Client: The target is a response regulator receiver domain-containing protein from Sediminibacterium.

Target sequence: MPHTIKILLIEDDQDDIELLQETLRENGIDYELELIKDGGQVAGYLGNVREAPDVIVMDFNLPKIHGREILRDIRSATGFQHVPIVILSTSSATEDINYSYNQGASRYLIKPTTLAGIRNVVDVIVSLANEAGNENIVE

Starting minibinder: SFDELRRRVEAHKDSGNPVIRIYILLFRYFYKEYEETGGEEAAEARREGEENAAPLFRLVEEENQ

Here is the predicted structure of the unmutated complex.
Amino acid sequence: MPHTIKILLIEDDQDDIELLQETLRENGIDYELELIKDGGQVAGYLGNVREAPDVIVMDFNLPKIHGREILRDIRSATGFQHVPIVILSTSSATEDINYSYNQGASRYLIKPTTLAGIRNVVDVIVSLANEAGNENIVE
Amino acid sequence: SFDELRRRVEAHKDSGNPVIRIYILLFRYFYKEYEETGGEEAAEARREGEENAAPLFRLVEEENQ
């Protein structure tokens, strides 16, 4: 039976949320999406969730939301240290990229502006979610 | 005008074709950049938005055949 991919999306822009959802559906991905639009709610989610998602997708361009702090909080949370994290950002600045990987991001992707680009983002998300399910999770 | 292009693009927002809906969402990114900037940056965003609208309208035409 196909496995439903559990995705945690941290994103507050409705168009970006819809873009990901439409592309997942267009590619025939069987998924469940949990959405956090307010970065301040991430800590509560981490403390109350019964089962970690297969992949976390996080928009680094959240207004007034400390994406760097959220990334650190996720990697510090029990049960979340090995969950793949995909960062989506408009920034190609080396310091943003380096910080993300140093804090445990799995991939840093520039927000796409083409159909091919958003399809590639979905492919990366799915690949990482499946690798987590097929590999030992090491604490 | 670019505002008129936006209205033409948005007329298809309820399309049953997910690829058309994706192109609309990508167009909205460039329209937002156009509104938020000025000068050469806005001109560039307009040009990119026009380029992204072209494949959308081709798909609409193909569906109407």
């Amino acid at each position: 039976m196909p496995h439903t991919i559990k995705i945690l999306l941290i994103e507050d822009d409705q168009d970006d949320i819809e873009l990901l959802q439409e592309t997942l559906r267009e590619n025939g991905i069987d998924y469940e999406l949990e959405l956090i639009k307010d970065g301040g709610q991430v800590a509560g989610y981490l403390g109350n969730v019964r089962e970690a998602p297969d992949v976390i997708v996080m928009d680094f361009n959240l207004p007034k939301i400390h994406g760097r702090e959220i990334l650190r909080d996720i990697r510090s949370a029990t049960g979340f240290q090995h969950v793949p994290i995909v960062i989506l950002s408009t920034s190609s600045a080396t310091e943003d990229i380096n910080y993300s990987y140093n804090q445990g991001a799995s991939r840093y992707l520039i927000k796409p502006t083409t159909l091919a680009g958003i399809r590639n983002v979905v492919d990366v998300i799915v690949s990482l979610a499946n690798e987590a399910g097929n590999e030992n999770i090491v604490e | 005008s670019f505002d008129e292009l936006r209205r033409r693009v948005e007329a298809h927002k309820d399309s049953g074709n997910p690829v058309i809906r994706i192109y609309i969402l990508l167009f909205r990114y460039f329209y937002k950049e156009y509104e938020e900037t000025g000068g050469e940056e806005a001109a560039e965003a307009r040009r990119e938005g026009e380029e992204n609208a072209a494949p959308l309208f081709r798909l609409v035409e193909e569906e109407n055949q």

Consultant: All structures and effects on binding here come from a prediction model's assessment of the interface, not from measurement.

Client: The first mutant changes the binder's R to F at position 21, L to F at 25 and Y to I at 29. What happens?

Consultant: R21 forms a salt bridge with target E22, L25 rests against target D15, E18 and L19, and Y29 meets target T113. The mutant is a far poorer predicted binder, with no reliable placement. Losing the bridge or crowding position 25 could be responsible. The start remains our working design.

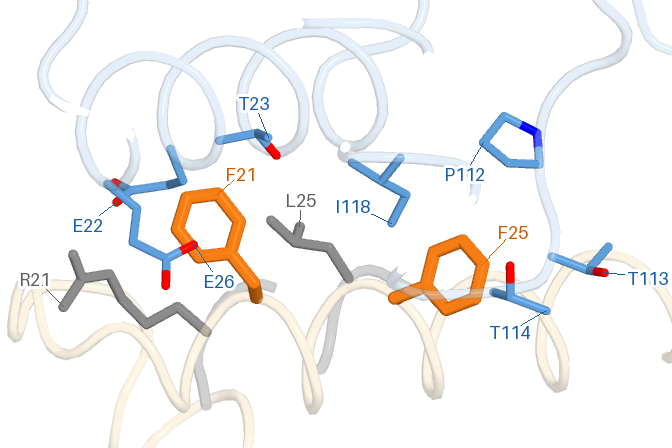
R to F at 21 and L to F at 25 near target E22 and T113, with old side chains gray, new ones orange and target residues blue. Dashes in these pictures mark polar contacts in a single prediction; the text goes by what most predictions agree on, which may be fewer bonds.

Client: What about R to A at position 7, G to P at 16 and F to Q at 30?

Consultant: Only F30 steadily touches the target, at T113. Predicted binding is essentially unchanged, so none is kept. Q30 still reaches that threonine, suggesting an aromatic ring is optional here.

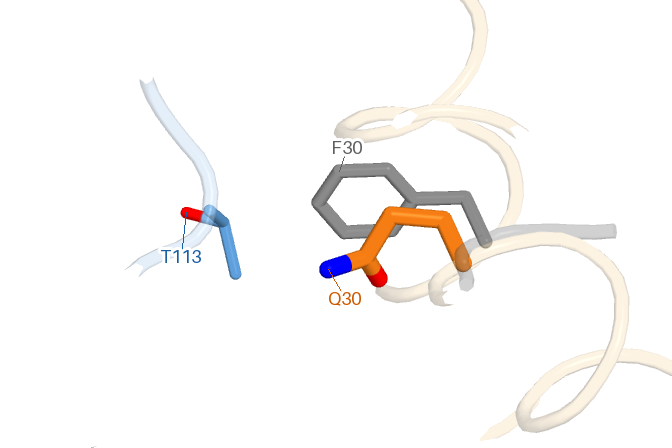
F to Q at 30 beside target T113.

Client: And V to I at position 19 with L to N at 26?

Consultant: V19 contacts target E26, while L26 lies against target L19, T113 and T114. This pair is predicted to bind much worse, and its position is uncertain. A polar amide probably suits target L19 badly, though neither substitution is tested alone.

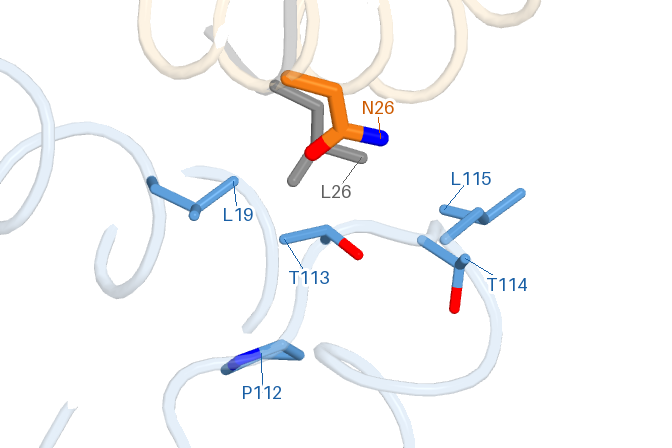
L to N at 26, overlaid on the earlier pose, with target L19, T113 and T114.

Client: K to R at position 32, by itself?

Consultant: K32 pairs with target D13. The prediction hardly moves, and lysine stays. Arginine makes the same salt bridge, so either positive side chain seems to serve.

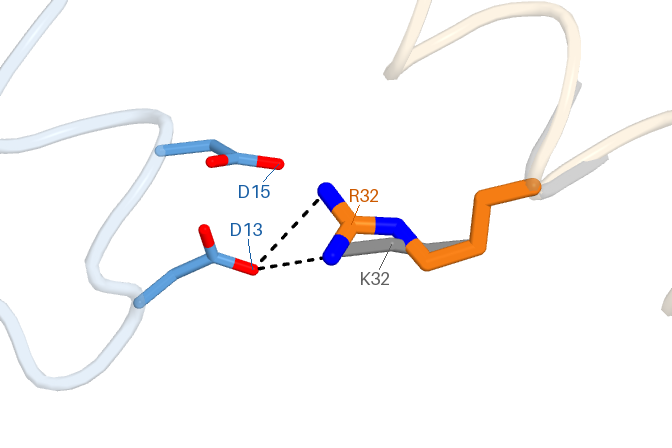
K to R at 32 near target D13 and D15.

Client: How about L to D at position 25 and N to T at 52?

Consultant: L25 covers target D15, E18 and L19; N52 grazes target T113. The predicted loss is large, with no dependable pose. Aspartate would put a negative charge beside two target acids, a plausible cause.

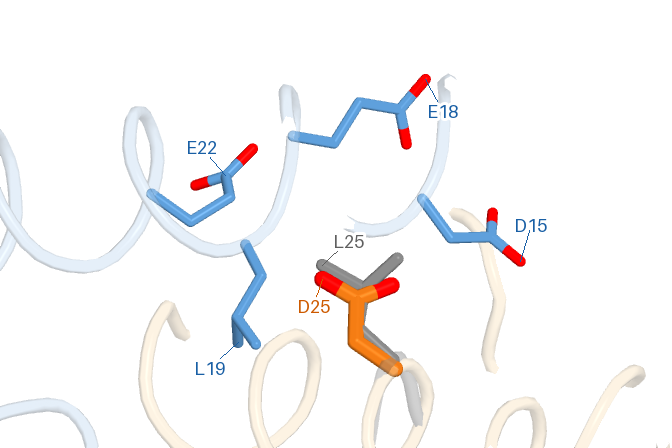
L to D at 25, overlaid on the earlier pose, with target D15, E18 and L19.

Client: P to I at position 18, together with E to R at 36?

Consultant: P18 touches target E26, and E36 has no steady partner. This is a better predicted binder and becomes the working design. I18 spans target E22, R25 and E26, probably lying along their side-chain carbons. Binder K32 adds a bridge to target D15, although a few other contacts lapse. R36 makes no steady contact but could help by complementing this acidic face.

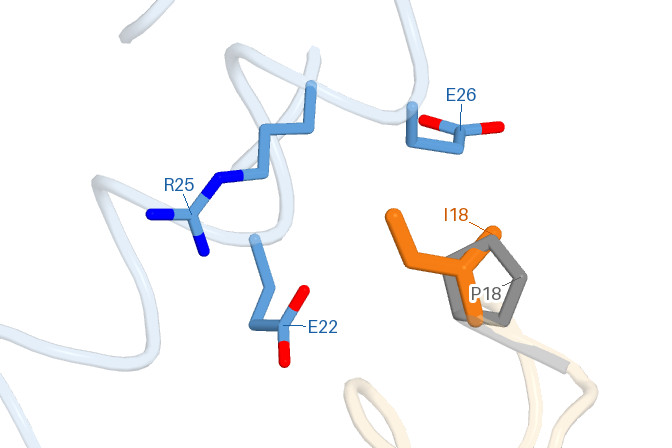
P to I at 18 with target E22, R25 and E26.

Client: What of Y to I at position 29, R to A at 58 and E to L at 63?

Consultant: Y29 leans on target T113; the other two have no lasting contacts. There is a predicted gain, and all three carry forward. I29 now meets target D15 and D16, while binder E48 settles against target T113 and binder N52 hydrogen-bonds to that threonine's backbone. Binder R28 loses its bridge to target D15. The smaller residue may let the helices reseat, but its share is unclear, and the first mutant also contained it.

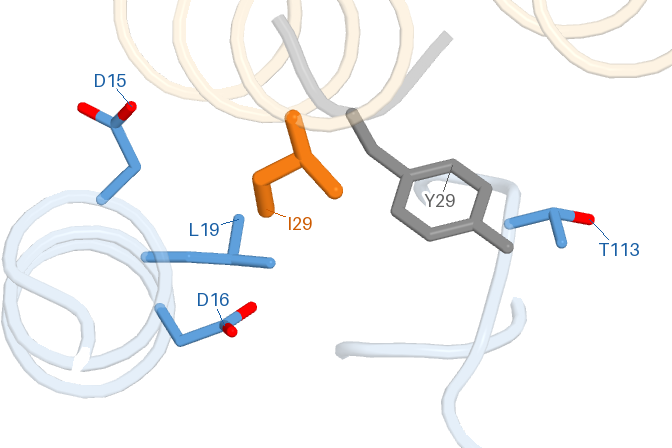
Y to I at 29 among target D15, D16, L19 and T113.

Client: Suppose we take R to Y at position 28 and F to Y at 30?

Consultant: R28 rests on target D15, and F30 on target T113. The mutant is predicted to bind far worse. Y30 keeps its contact, but Y28 only skims target D15, and binder I29 loses target D16. Removing a positive charge near those acids may be the cost.

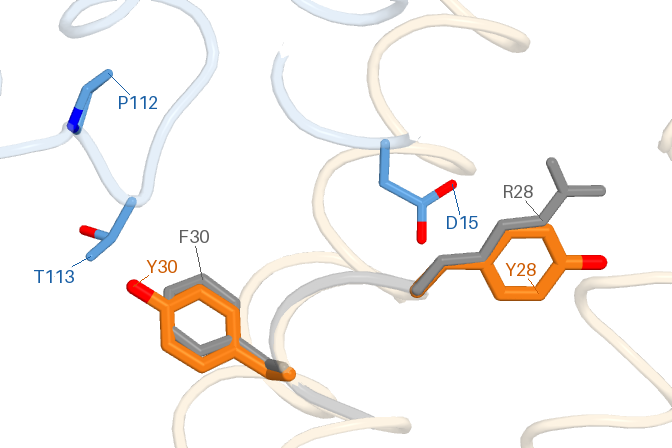
R to Y at 28 and F to Y at 30, with target D15 and T113.

Client: R to E at position 21, plus I to V at 29?

Consultant: R21 bridges to target E22, and I29 touches target D15 and D16. A large predicted loss follows, with no trustworthy placement. The charge reversal likely turns attraction into repulsion, and the shorter valine may contribute.

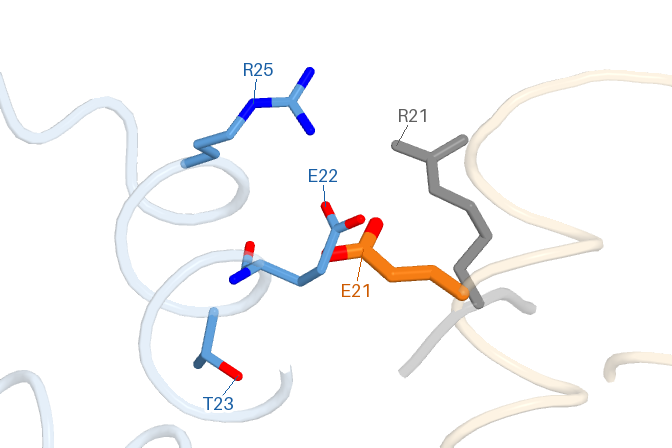
R to E at 21, overlaid on the earlier pose, with target E22, T23 and R25.

Client: Then I to S at position 22 and F to T at 30?

Consultant: I22 nestles among target E22, T23, E26 and L115; F30 contacts target T113. The result is a much poorer predicted binder. T30 holds its contact, whereas S22 only brushes target L19, E22 and L115. Serine is probably too small and polar to fill that space.

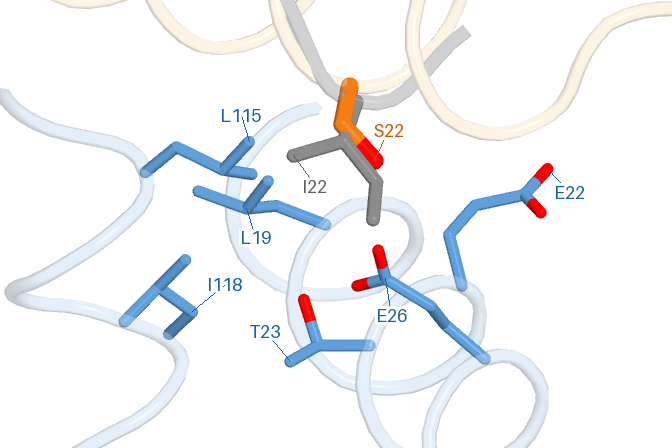
I to S at 22 amid target L19, E22, T23, E26 and L115.

Client: V to A at position 19, Y to E at 23 and I to M at 29?

Consultant: V19 lightly touches target E26, L115 and R119, Y23 covers target L115, and I29 meets target D15 and D16. Together they give a steep predicted loss. A19 and E23 make only faint contact, M29 shifts to target L19 and K111, and binder F30 and E48 leave target T113. Trading a ring for a charge beside target L115 is one likely problem.

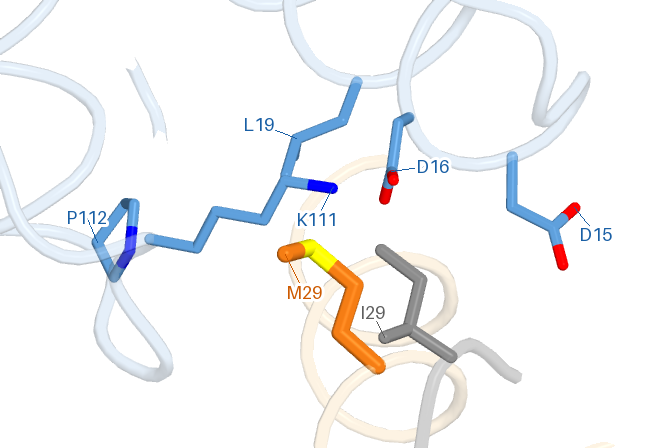
I to M at 29 with target D15, D16, L19 and K111.

Client: E to I at position 48 alone?

Consultant: E48 sits against target T113. The mutant is predicted to bind better, so it becomes the working design. I48 keeps that contact, while binder L25 regains target D15 and binder I29 reaches target L19. A nonpolar side chain presumably suits the threonine's methyl group and removes a negative charge near an acidic target.

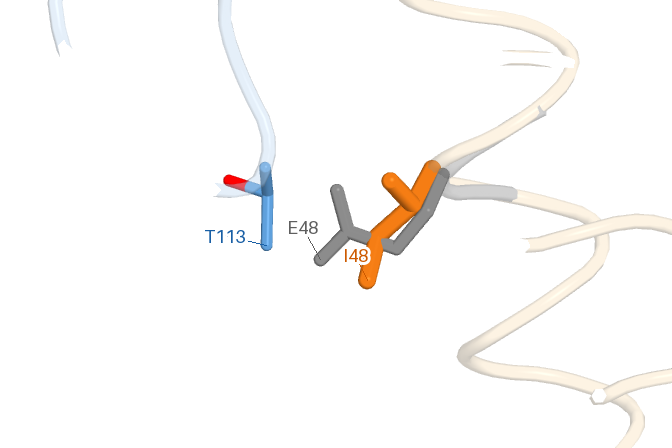
E to I at 48 beside target T113.

Client: And just I to N at position 22?

Consultant: I22 contacts target E22, T23, E26 and L115. This single substitution makes a far poorer predicted binder. N22 touches target L19 and L115 instead, binder I18 loses target R25 and E26, and binder R21's salt bridge breaks. A hydrophobic residue here apparently anchors its neighbors too.

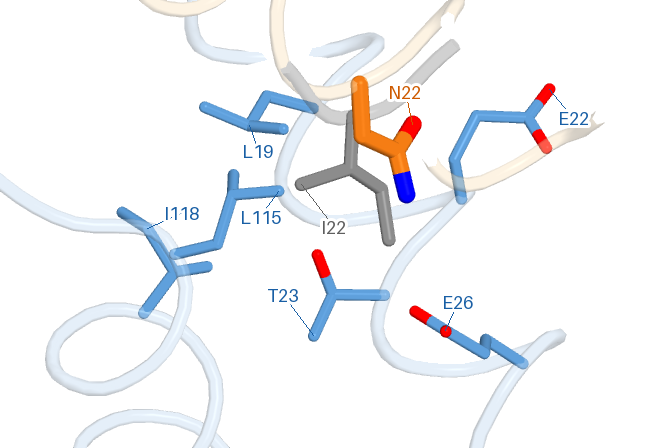
I to N at 22 amid target L19, E22, T23, E26 and L115.

Client: I to L at position 48?

Consultant: I48 lies on target T113. Predicted binding stays about level, and isoleucine is retained. L48 makes the same contact, though binder I29 loses target L19. Nonpolar character seems to matter more here than branching.

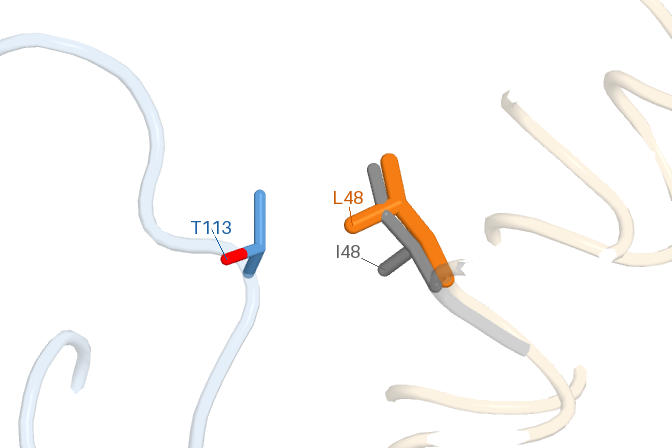
I to L at 48 beside target T113.

Client: What about R to N at position 21, Y to K at 23 and N to K at 52?

Consultant: R21 bridges to target E22, Y23 covers target L115, and N52 bonds to the backbone of target T113. The mutant is predicted to bind much worse. Each replacement merely grazes the old partner, and binder F30 and I48 lose target T113. A new bridge from binder K13 to target E18 evidently cannot compensate.

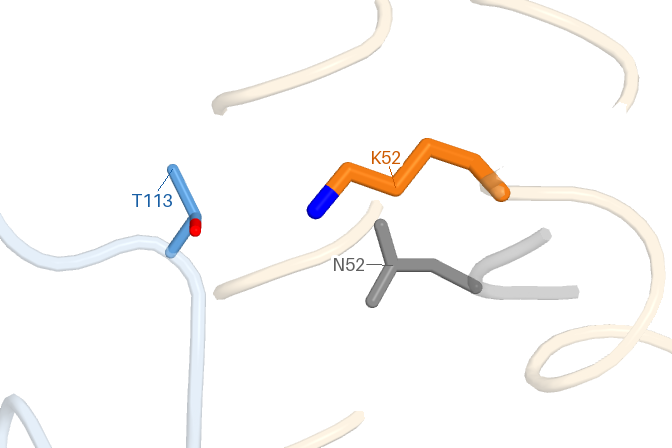
N to K at 52 near target T113, with the old binder overlaid on the new pose.

Client: I to F at position 18, I to V at 22 and F to K at 30?

Consultant: I18 spans target E22, R25 and E26; I22 meets target E22, T23, E26 and L115; F30 touches target T113. This is a predicted loss. F18 takes over I22's partners, V22 contacts target L19 and L115, and K30 scarcely reaches target T113. The ring may only partly make up for the smaller valine.

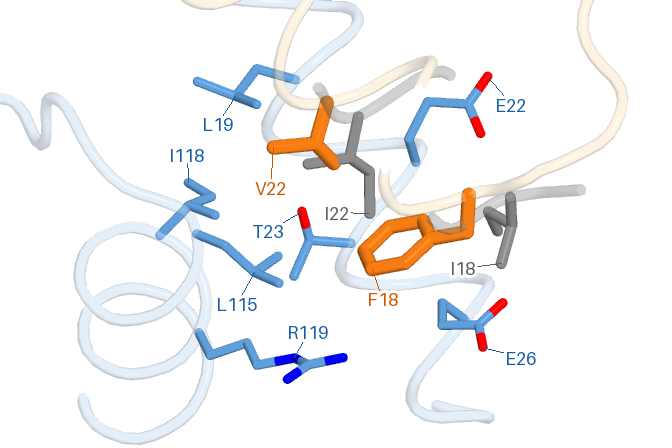
I to F at 18 and I to V at 22, with target L19, E22, T23, E26 and L115.

Client: Which design comes out best, and what does this target want?

Consultant: The best is the working design with I18, I29, R36, I48, A58 and L63. It is a far better predicted binder than the start, with a confidently modelled interface.

Final sequence: SFDELRRRVEAHKDSGNIVIRIYILLFRIFYKEYERTGGEEAAEARRIGEENAAPLFALVEELNQ

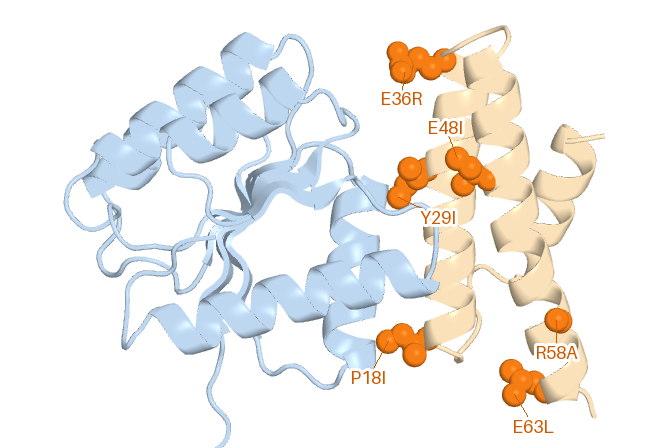
The final complex, with the target pale blue, the binder pale orange and side chains that differ from the start as orange spheres.

Consultant: The predictions favor a hydrophobic stripe on the binder's second helix, with I18, I22, Y23, L25, L26 and I29 covering the area around target L19 and L115. Positive side chains flank it: R21 for target E22, R28 near target D15, and lysine or arginine at 32 for target D13. From the third helix, target T113 takes isoleucine or leucine at 48 and a backbone hydrogen bond from N52.

They disfavor small or polar residues at binder position 22, polar ones at 26, charges at 23 and acids at 21 or 25. Among those warnings, only asparagine at 22 is tested alone; the rest are inferred from combined substitutions.